The target is a DUF3788 family protein from Bacteroidota.

Target sequence: MEEKILLRDPDVEPTDKVIEDSLGKDAYEIYKTLIEVITGKYKLAYEWRFYKDGNAWLCKVTNKKKTVFWLSLWEIFIKTGFYFTEKTKGGINNLPIDIEIKEKFSSSVSIGKLFALSLDIKKTEDLKDFEEIMRYKLLKS

Starting nanobody sequence: QLQLVESGGGLVQAGGSMRLSCAASRNIITYGLGWHRQAPGKQRELVAKIFEDYIDYADSVKGRFTISRDNTKNTVYLQMNSLKVEDTAVYYCAAIFPRMFVMYWGQGTQVTVSS

This is the structural model for those sequences.
Amino acid sequence: MEEKILLRDPDVEPTDKVIEDSLGKDAYEIYKTLIEVITGKYKLAYEWRFYKDGNAWLCKVTNKKKTVFWLSLWEIFIKTGFYFTEKTKGGINNLPIDIEIKEKFSSSVSIGKLFALSLDIKKTEDLKDFEEIMRYKLLKS
Amino acid sequence: QLQLVESGGGLVQAGGSMRLSCAASRNIITYGLGWHRQAPGKQRELVAKIFEDYIDYADSVKGRFTISRDNTKNTVYLQMNSLKVEDTAVYYCAAIFPRMFVMYWGQGTQVTVSS
Repeated sequence: MEEKILLRDPDVEPTDKVIEDSLGKDAYEIYKTLIEVITGKYKLAYEWRFYKDGNAWLCKVTNKKKTVFWLSLWEIFIKTGFYFTEKTKGGINNLPIDIEIKEKFSSSVSIGKLFALSLDIKKTEDLKDFEEIMRYKLLKS
Repeated sequence: QLQLVESGGGLVQAGGSMRLSCAASRNIITYGLGWHRQAPGKQRELVAKIFEDYIDYADSVKGRFTISRDNTKNTVYLQMNSLKVEDTAVYYCAAIFPRMFVMYWGQGTQVTVSS
């Protein structure tokens, strides 16, 4: 099954109602939990914007104007993505997270001097590894 | 959706040169672009990458390979000089959109270097 990104209409802002309608109830509850954790526990800000080159609304999550991660909504998962530098990428191997994530990251393509880590969240238990990675990013920022 | 199509591969004698092209279906100026290769029985490896003004190469090809792009033609190139038998592989064009964390891959083009 080919992965398809949601929220492709630049004229339809991604309100909670729009997001719920796009994701369905179960995935929306995961999304809300993720948003509550980042804004409540970690005091992060987030902003949805439409990007023409990807033809979709994408969410940038920041800590005091520094990007922590990107979030996008897909038909079968919520995608989160982080950038690490050469100096910080190695610490991922020490995190208590699924080995598959570590293996995928070790073979990922870099962009300029940055190394991309993506994590697809399909169920509530995936938020455990997401939070470990995000905490590491915040500690090293 | 971005589509990437490689061309220019084939058979070449060691010491020779070959130029690979990768045509993209859309504007690629905001993408991270690269070439990867996979020899039989080995893992896919980065060969060259370009993003904005940043260019880098695998150590095994430095000084012999050059990545470039023509944004007006939505095309990325790999010029391969002083080819060696160990350069034999399927070469893949790759692109990543930085904010979506999605890799786009071409179907690959075979490069075979004969001694």

All structures and outcomes described here were computed by a predictive model, and none has been tested experimentally.

## Design 1: Y54→D

The nanobody edit Y54→D lowered predicted affinity relative to the starting sequence, which remained the baseline. In CDR2, the tyrosine had rested against target loop residues G112 and K113, whereas aspartate only grazed G112. Elsewhere, binder T30 lost its hydrogen bond to target D53. A broad ring apparently suited this loop better than a short acid, despite the nearby lysine.

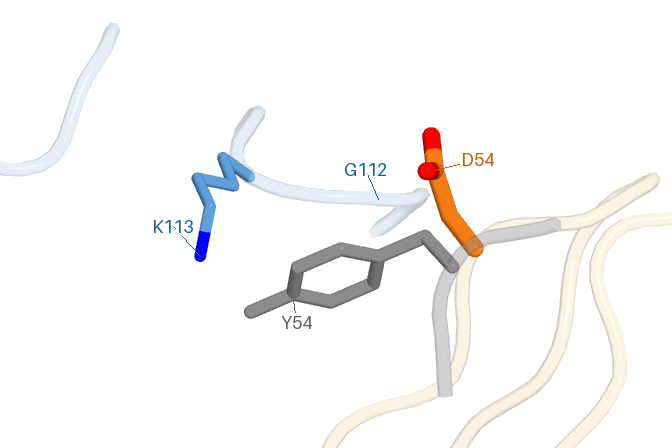
Y54→D beside target G112 and K113, with the old side chain in gray, the new one in orange and target residues in blue. The close-ups each come from a single predicted structure, whose polar contacts are dashed; some don't hold up in repeat predictions, and the text doesn't count them.

## Design 2: G32→F + M103→E

G32→F + M103→E came out behind in the prediction and was dropped. The new CDR1 phenylalanine reached target I111 and G112, but binder F51 and P98 both lost contact with I111, so the ring may simply have displaced its neighbors. In CDR3, methionine had lain against target V109, while the charged glutamate found no lasting partner. Either edit could have been responsible.

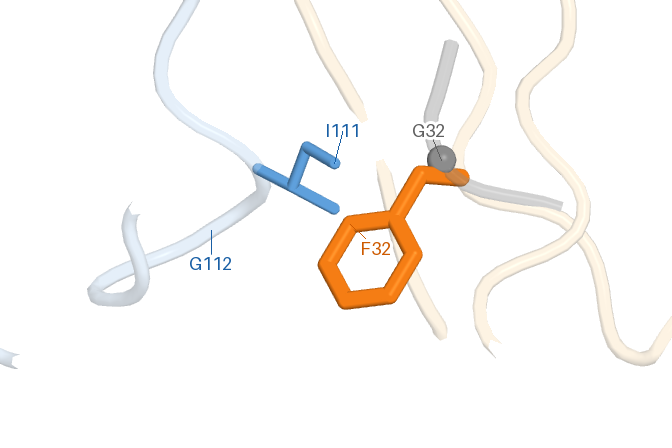
G32→F with target I111 and G112.

## Design 3: P98→A + F101→M

Computed binding went down with P98→A + F101→M, leaving the baseline unchanged. Alanine kept the CDR3 backbone hydrogen bond to target Y83 and packed against that residue instead of I111. Methionine covered most of the target strand surface that phenylalanine had occupied (G81, F82, Y83, A116 and S118) but missed W70. A flexible chain may have fitted this surface less well than a flat ring, although the edits were not separated.

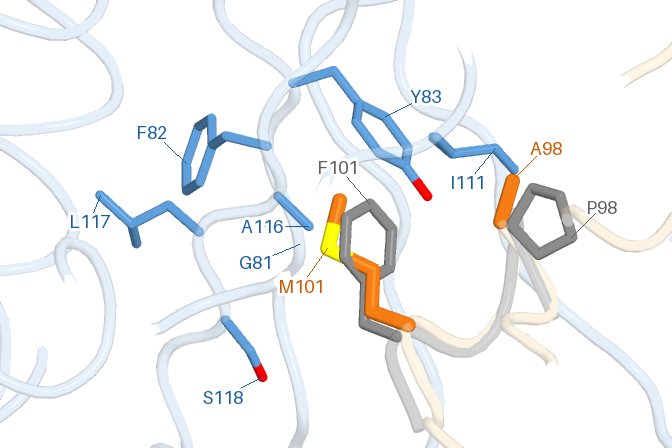
P98→A + F101→M among target G81, F82, Y83, I111, A116 and S118.

## Design 4: G32→F + Y54→L + M103→L

G32→F + Y54→L + M103→L was predicted to be harmful and was set aside. Neither leucine held a steady contact, so the packing of those positions against target G112, K113 and V109 disappeared. Binder K49 also lost its hydrogen bond to the G112 backbone. Once again F32 met target I111 while binder F51 and P98 left it, suggesting competition for limited space.

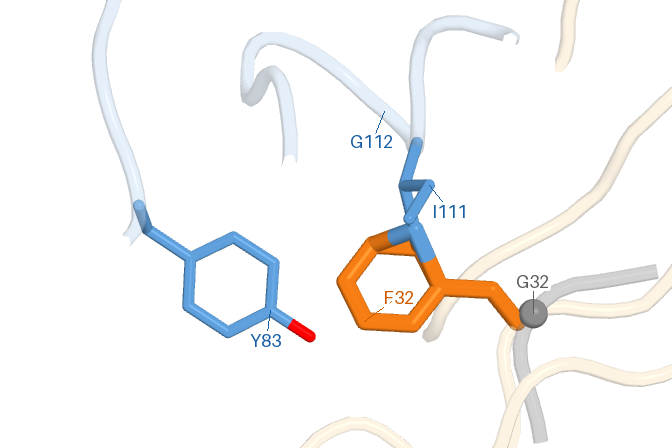
G32→F near target Y83, I111 and G112.

## Design 5: P98→I + M100→T

Predicted affinity rose with P98→I + M100→T, and this design became the baseline. Isoleucine preserved the backbone hydrogen bond to target Y83, though not proline's contact with I111. The smaller threonine retained target L58 and W74 but gave up I5 and G54. Nearby, binder R99 gained target L58, and binder F101 exchanged target W70 for L117. These mixed changes did not clearly explain the improvement.

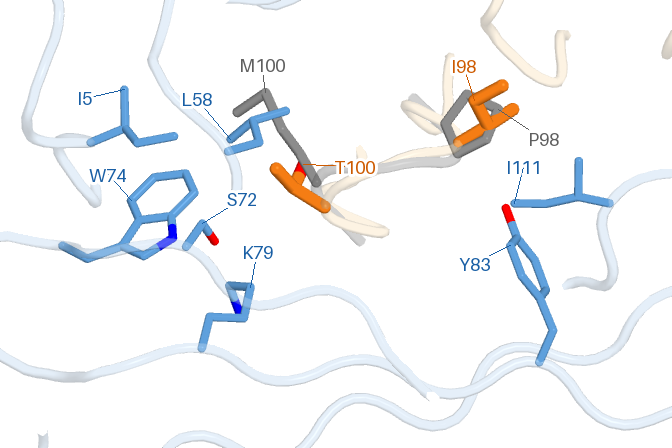
P98→I + M100→T with target I5, L58, W74, Y83 and I111.

## Design 6: F97→H + R99→P

F97→H + R99→P came out far behind in the prediction and was discarded. In the baseline, F97 had touched target D53, G54 and L58, while R99 lay along Y51, L58 and W70 and formed a salt bridge with D53. The variant could not be placed reliably on the target. Proline lacks arginine's reach and restricts the backbone, so it plausibly disturbed CDR3.

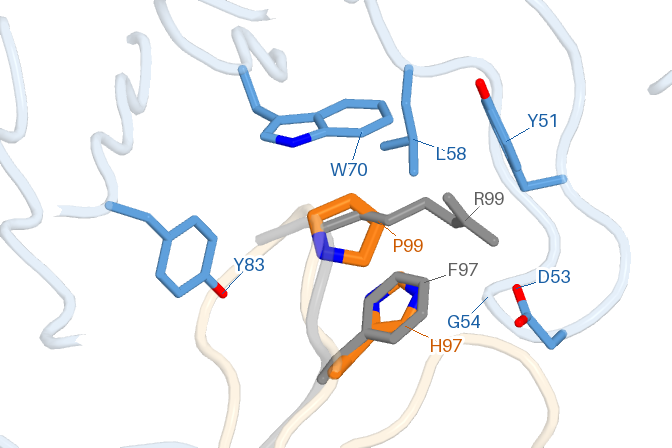
F97→H + R99→P with target Y51, D53, G54, L58 and W70.

## Design 7: G32→Y + F101→R

With G32→Y + F101→R, computed binding went down sharply, and the baseline stood. No dependable binding geometry emerged, so only the old contacts offered clues. F101 had covered a largely nonpolar target patch including F82, Y83, A116 and L117, where burying a charge would probably be costly. Tyrosine may also have crowded target I111, which glycine had only brushed.

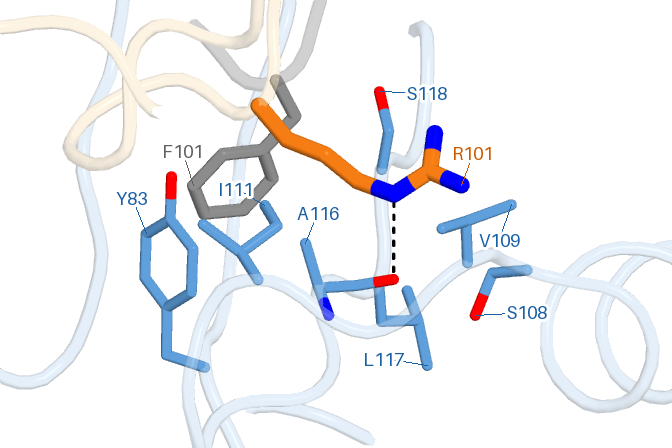
F101→R with target Y83, I111, A116, L117 and S118.

## Design 8: F51→S + Y54→Q + F97→R

Predicted affinity fell steeply for F51→S + Y54→Q + F97→R, which was not kept. Serine still touched target I111 and G112 and added a hydrogen bond to the G112 backbone, but glutamine scarcely reached G112 and K113. Arginine traded phenylalanine's packing for a hydrogen bond to the target D53 backbone.

The nanobody also shifted, gaining contacts with target S107 and F115 while binder R26 and T30 lost their hydrogen bonds to D53. The new interactions apparently could not compensate for removing three aromatic rings together.

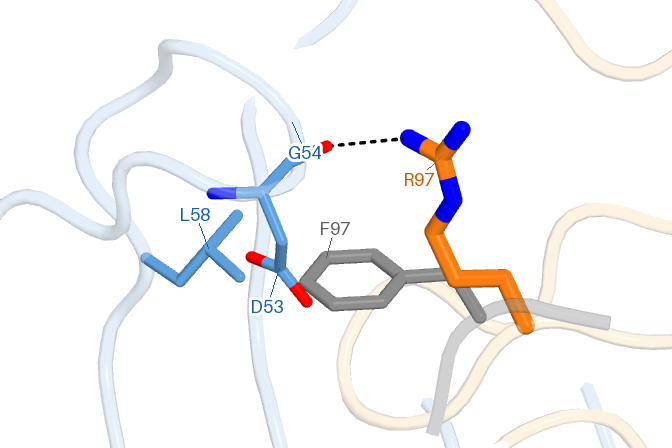
F97→R beside target D53, G54 and L58.

## Design 9: K49→I + F97→N + F101→Y

K49→I + F97→N + F101→Y was predicted to be very harmful and was rejected. The modelled complex was too uncertain to reveal new contacts. Isoleucine's side chain could not have reproduced lysine's hydrogen bond to target S110, asparagine offered less surface to target G54 and L58, and tyrosine brought a hydroxyl to the patch around target Y83. The share of each edit remained unknown.

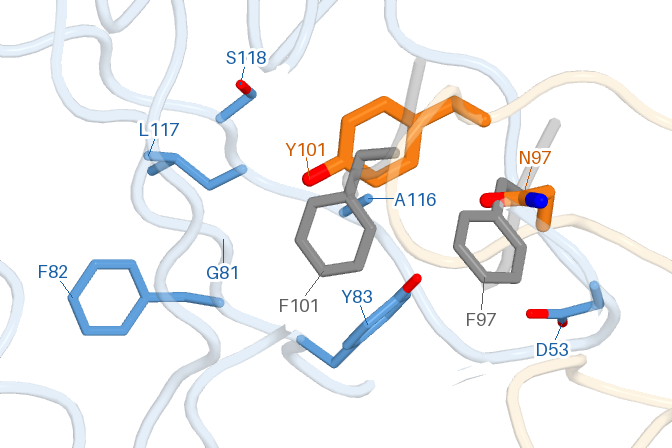
F97→N + F101→Y with target D53, G81, F82, Y83 and A116.

## Design 10: F97→H + R99→K

F97→H + R99→K came out behind in the prediction, so the baseline was retained. Lysine reproduced arginine's packing and its salt bridge to target D53. Histidine hydrogen-bonded to the D53 backbone but gave up target G54 and L58. Meanwhile, binder R26, T30 and Y31 all lost hydrogen bonds to D53, suggesting that the cost lay partly in loosening CDR1.

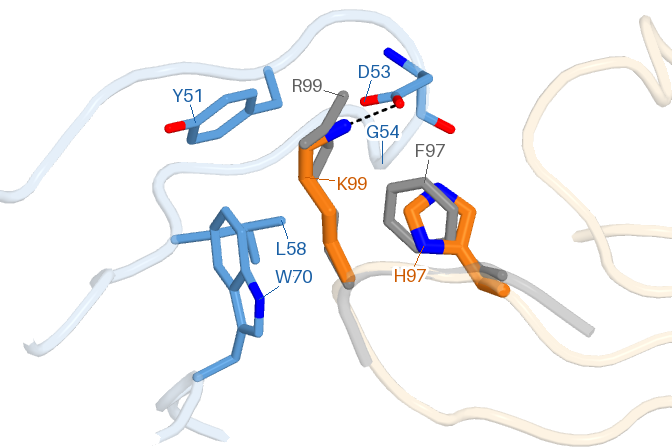
F97→H + R99→K among target Y51, D53, G54, L58 and W70.

## Design 11: I96→F

Computed binding went up with I96→F, which was carried into the baseline. Isoleucine had touched target I111 in a loop, whereas the larger phenylalanine reached Y83 and A116 in the strands. Binder I98 took up contact with I111, and binder F101 regained target W70 while losing L117. As the sole edit, the ring could be credited with the gain, probably because it filled the space between CDR3 and the target more fully.

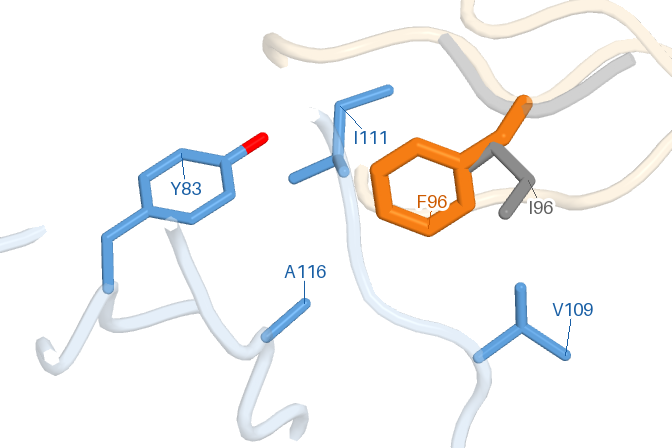
I96→F with target Y83, V109, I111 and A116.

## Design 12: R26→N

R26→N left predicted affinity essentially unchanged, and the baseline kept arginine. Both CDR1 residues hydrogen-bonded to the backbone of target D53, although only arginine also packed against that residue. Its extra length and positive charge therefore seemed to contribute little.

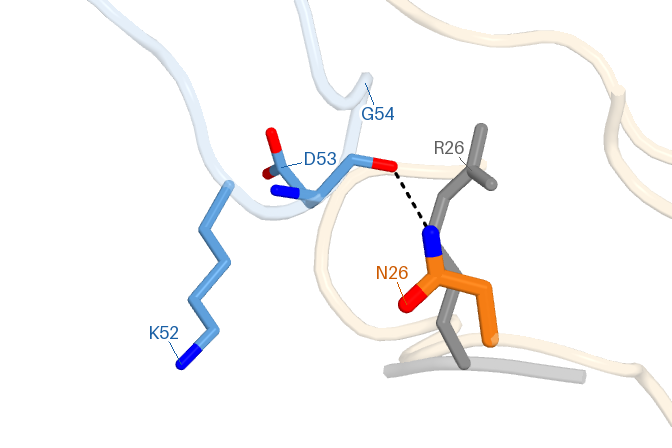
R26→N beside target K52, D53 and G54.

## Design 13: F51→W + Y54→S + R99→M

Predicted affinity fell with F51→W + Y54→S + R99→M, and none of the edits was adopted. Tryptophan stayed on target I111, and methionine kept target Y51, L58 and W70 but could not form the salt bridge to D53. Serine surrendered nearly all of tyrosine's contact with target G112 and K113, echoing design 1 and offering one likely cause. Added CDR1 contacts with D53 did not make up the difference.

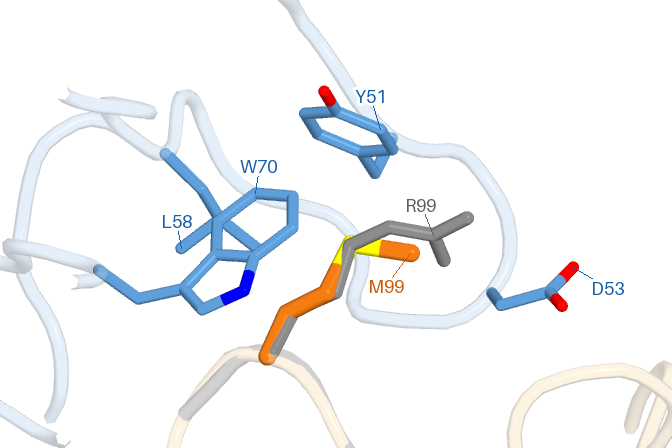
R99→M with target Y51, D53, L58 and W70.

## Design 14: V102→Q

V102→Q was predicted to be harmless but brought no advantage, so valine stayed. Glutamine maintained the contact with target W74 and lost the one with K79. This CDR3 position appeared able to accept a longer, polar side chain.

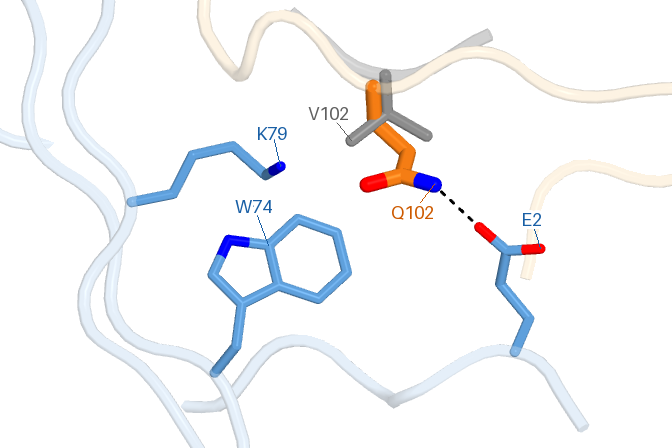
V102→Q near target E2, W74 and K79.

## Design 15: F97→S

F97→S came out about level in the prediction and was not carried forward. Serine made no persistent contact where phenylalanine had touched target D53, G54 and L58, and binder T100 lost target W74. The ring thus seemed dispensable despite its contacts, which pointed toward the accompanying edits as the main liabilities in designs 6, 8 and 9.

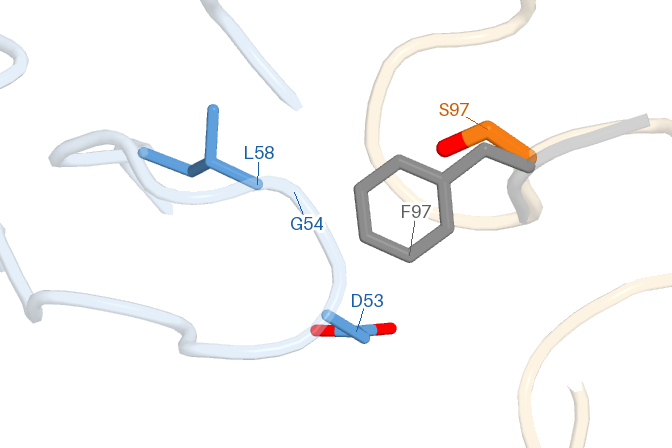
F97→S beside target D53, G54 and L58.

## Design 16: F97→H + R99→K + T100→M

F97→H + R99→K + T100→M was predicted to be helpful and became the baseline. Histidine both packed against and hydrogen-bonded to target D53. Lysine lay along target Y51, L58 and W70 without a salt bridge, and the restored methionine reached target I5 as well as L58 and W74.

The first two edits had lowered predicted affinity in design 10, but here they were accompanied by binder F96 and M100, and CDR1 kept its hydrogen bonds. Methionine may have outweighed their cost, or the altered neighbors may have changed their effect.

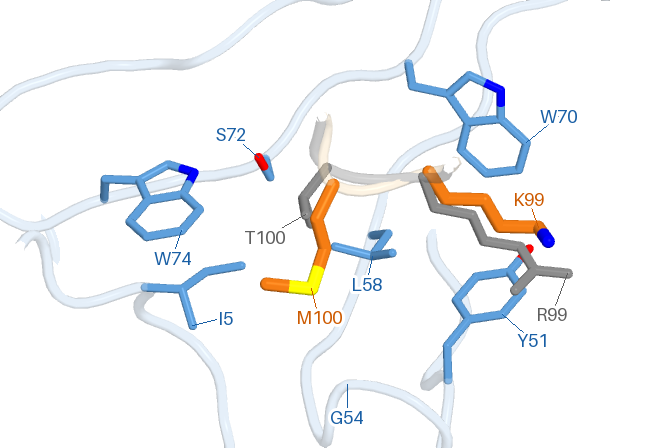
R99→K + T100→M among target I5, Y51, L58, W70 and W74.

## Design 17: F51→Y + K99→G + M100→L

Computed binding went down with F51→Y + K99→G + M100→L, and the baseline held. The new CDR2 tyrosine still met target I111, although binder K49 lost its hydrogen bond to the target S110 backbone. Glycine removed nearly all of lysine's packing on target Y51, L58 and W70, while leucine gained target G54 but lost W74. Reduced coverage of these aromatic residues was a plausible cause.

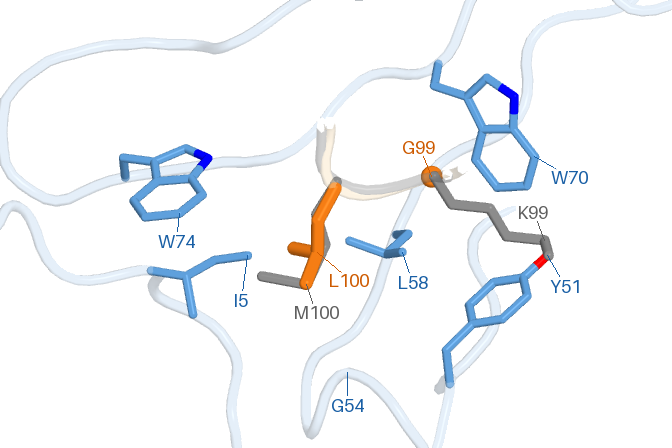
K99→G + M100→L with target I5, Y51, G54, L58, W70 and W74.

## Design 18: Y31→H + K99→V + M100→Y

Y31→H + K99→V + M100→Y fell far behind in the prediction and was not adopted. Without a trustworthy placement of the variant, the explanation remained tentative. Valine was perhaps too short to span target Y51, L58 and W70, and tyrosine too bulky for methionine's site by I5 and W74. Histidine might also have disturbed binder Y31's former contacts with target D53.

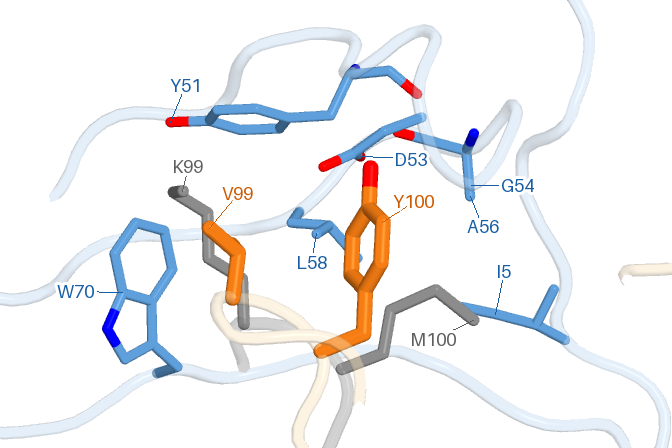
K99→V + M100→Y laid onto the earlier design's pose, with target I5, Y51, D53, L58 and W70.

## The resulting nanobody

Design 16 was the best overall and came out far ahead of the start in the prediction, with a confidently modelled interface. Its net edits, all in CDR3, were I96→F + F97→H + P98→I + R99→K.

Final sequence: QLQLVESGGGLVQAGGSMRLSCAASRNIITYGLGWHRQAPGKQRELVAKIFEDYIDYADSVKGRFTISRDNTKNTVYLQMNSLKVEDTAVYYCAAFHIKMFVMYWGQGTQVTVSS

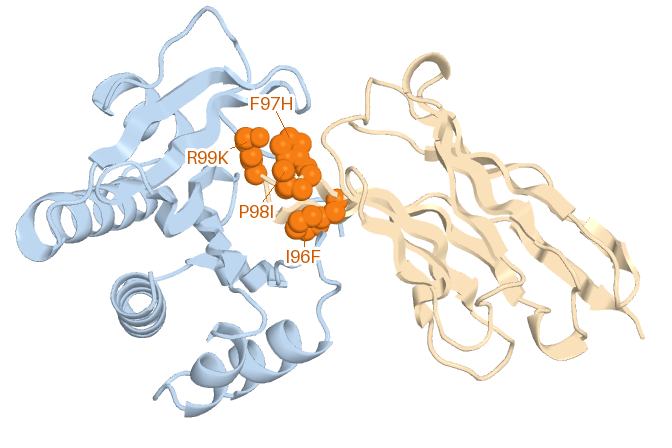
The final complex, with the target in pale blue, the binder in pale orange and side chains that differ from the start as orange spheres.

The predictions favored a CDR3 that covered the target's strands with large nonpolar surfaces: phenylalanine at 96 near target I111 and A116, and phenylalanine at 101 across W70, Y83 and their neighbors. The best combination added isoleucine at 98, its backbone bonded to target Y83, and flexible methionine at 100 against I5, L58 and W74. Position 99 appeared to need a long side chain over target Y51, L58 and W70, though not necessarily a salt bridge.

Around this core, the predictions favored hydrogen bonds from binder 26, 30 and 31 to target D53 and from binder K49 to target S110, with aromatic rings at binder 51 and 54 against the target's I111–K113 loop. Binder positions 26, 97 and 102 each tolerated a polar replacement. The predictions argued against losing the ring at 54 and, from combined edits only, against bulk at 32, short residues or proline at 99, and replacing the phenylalanine at 101.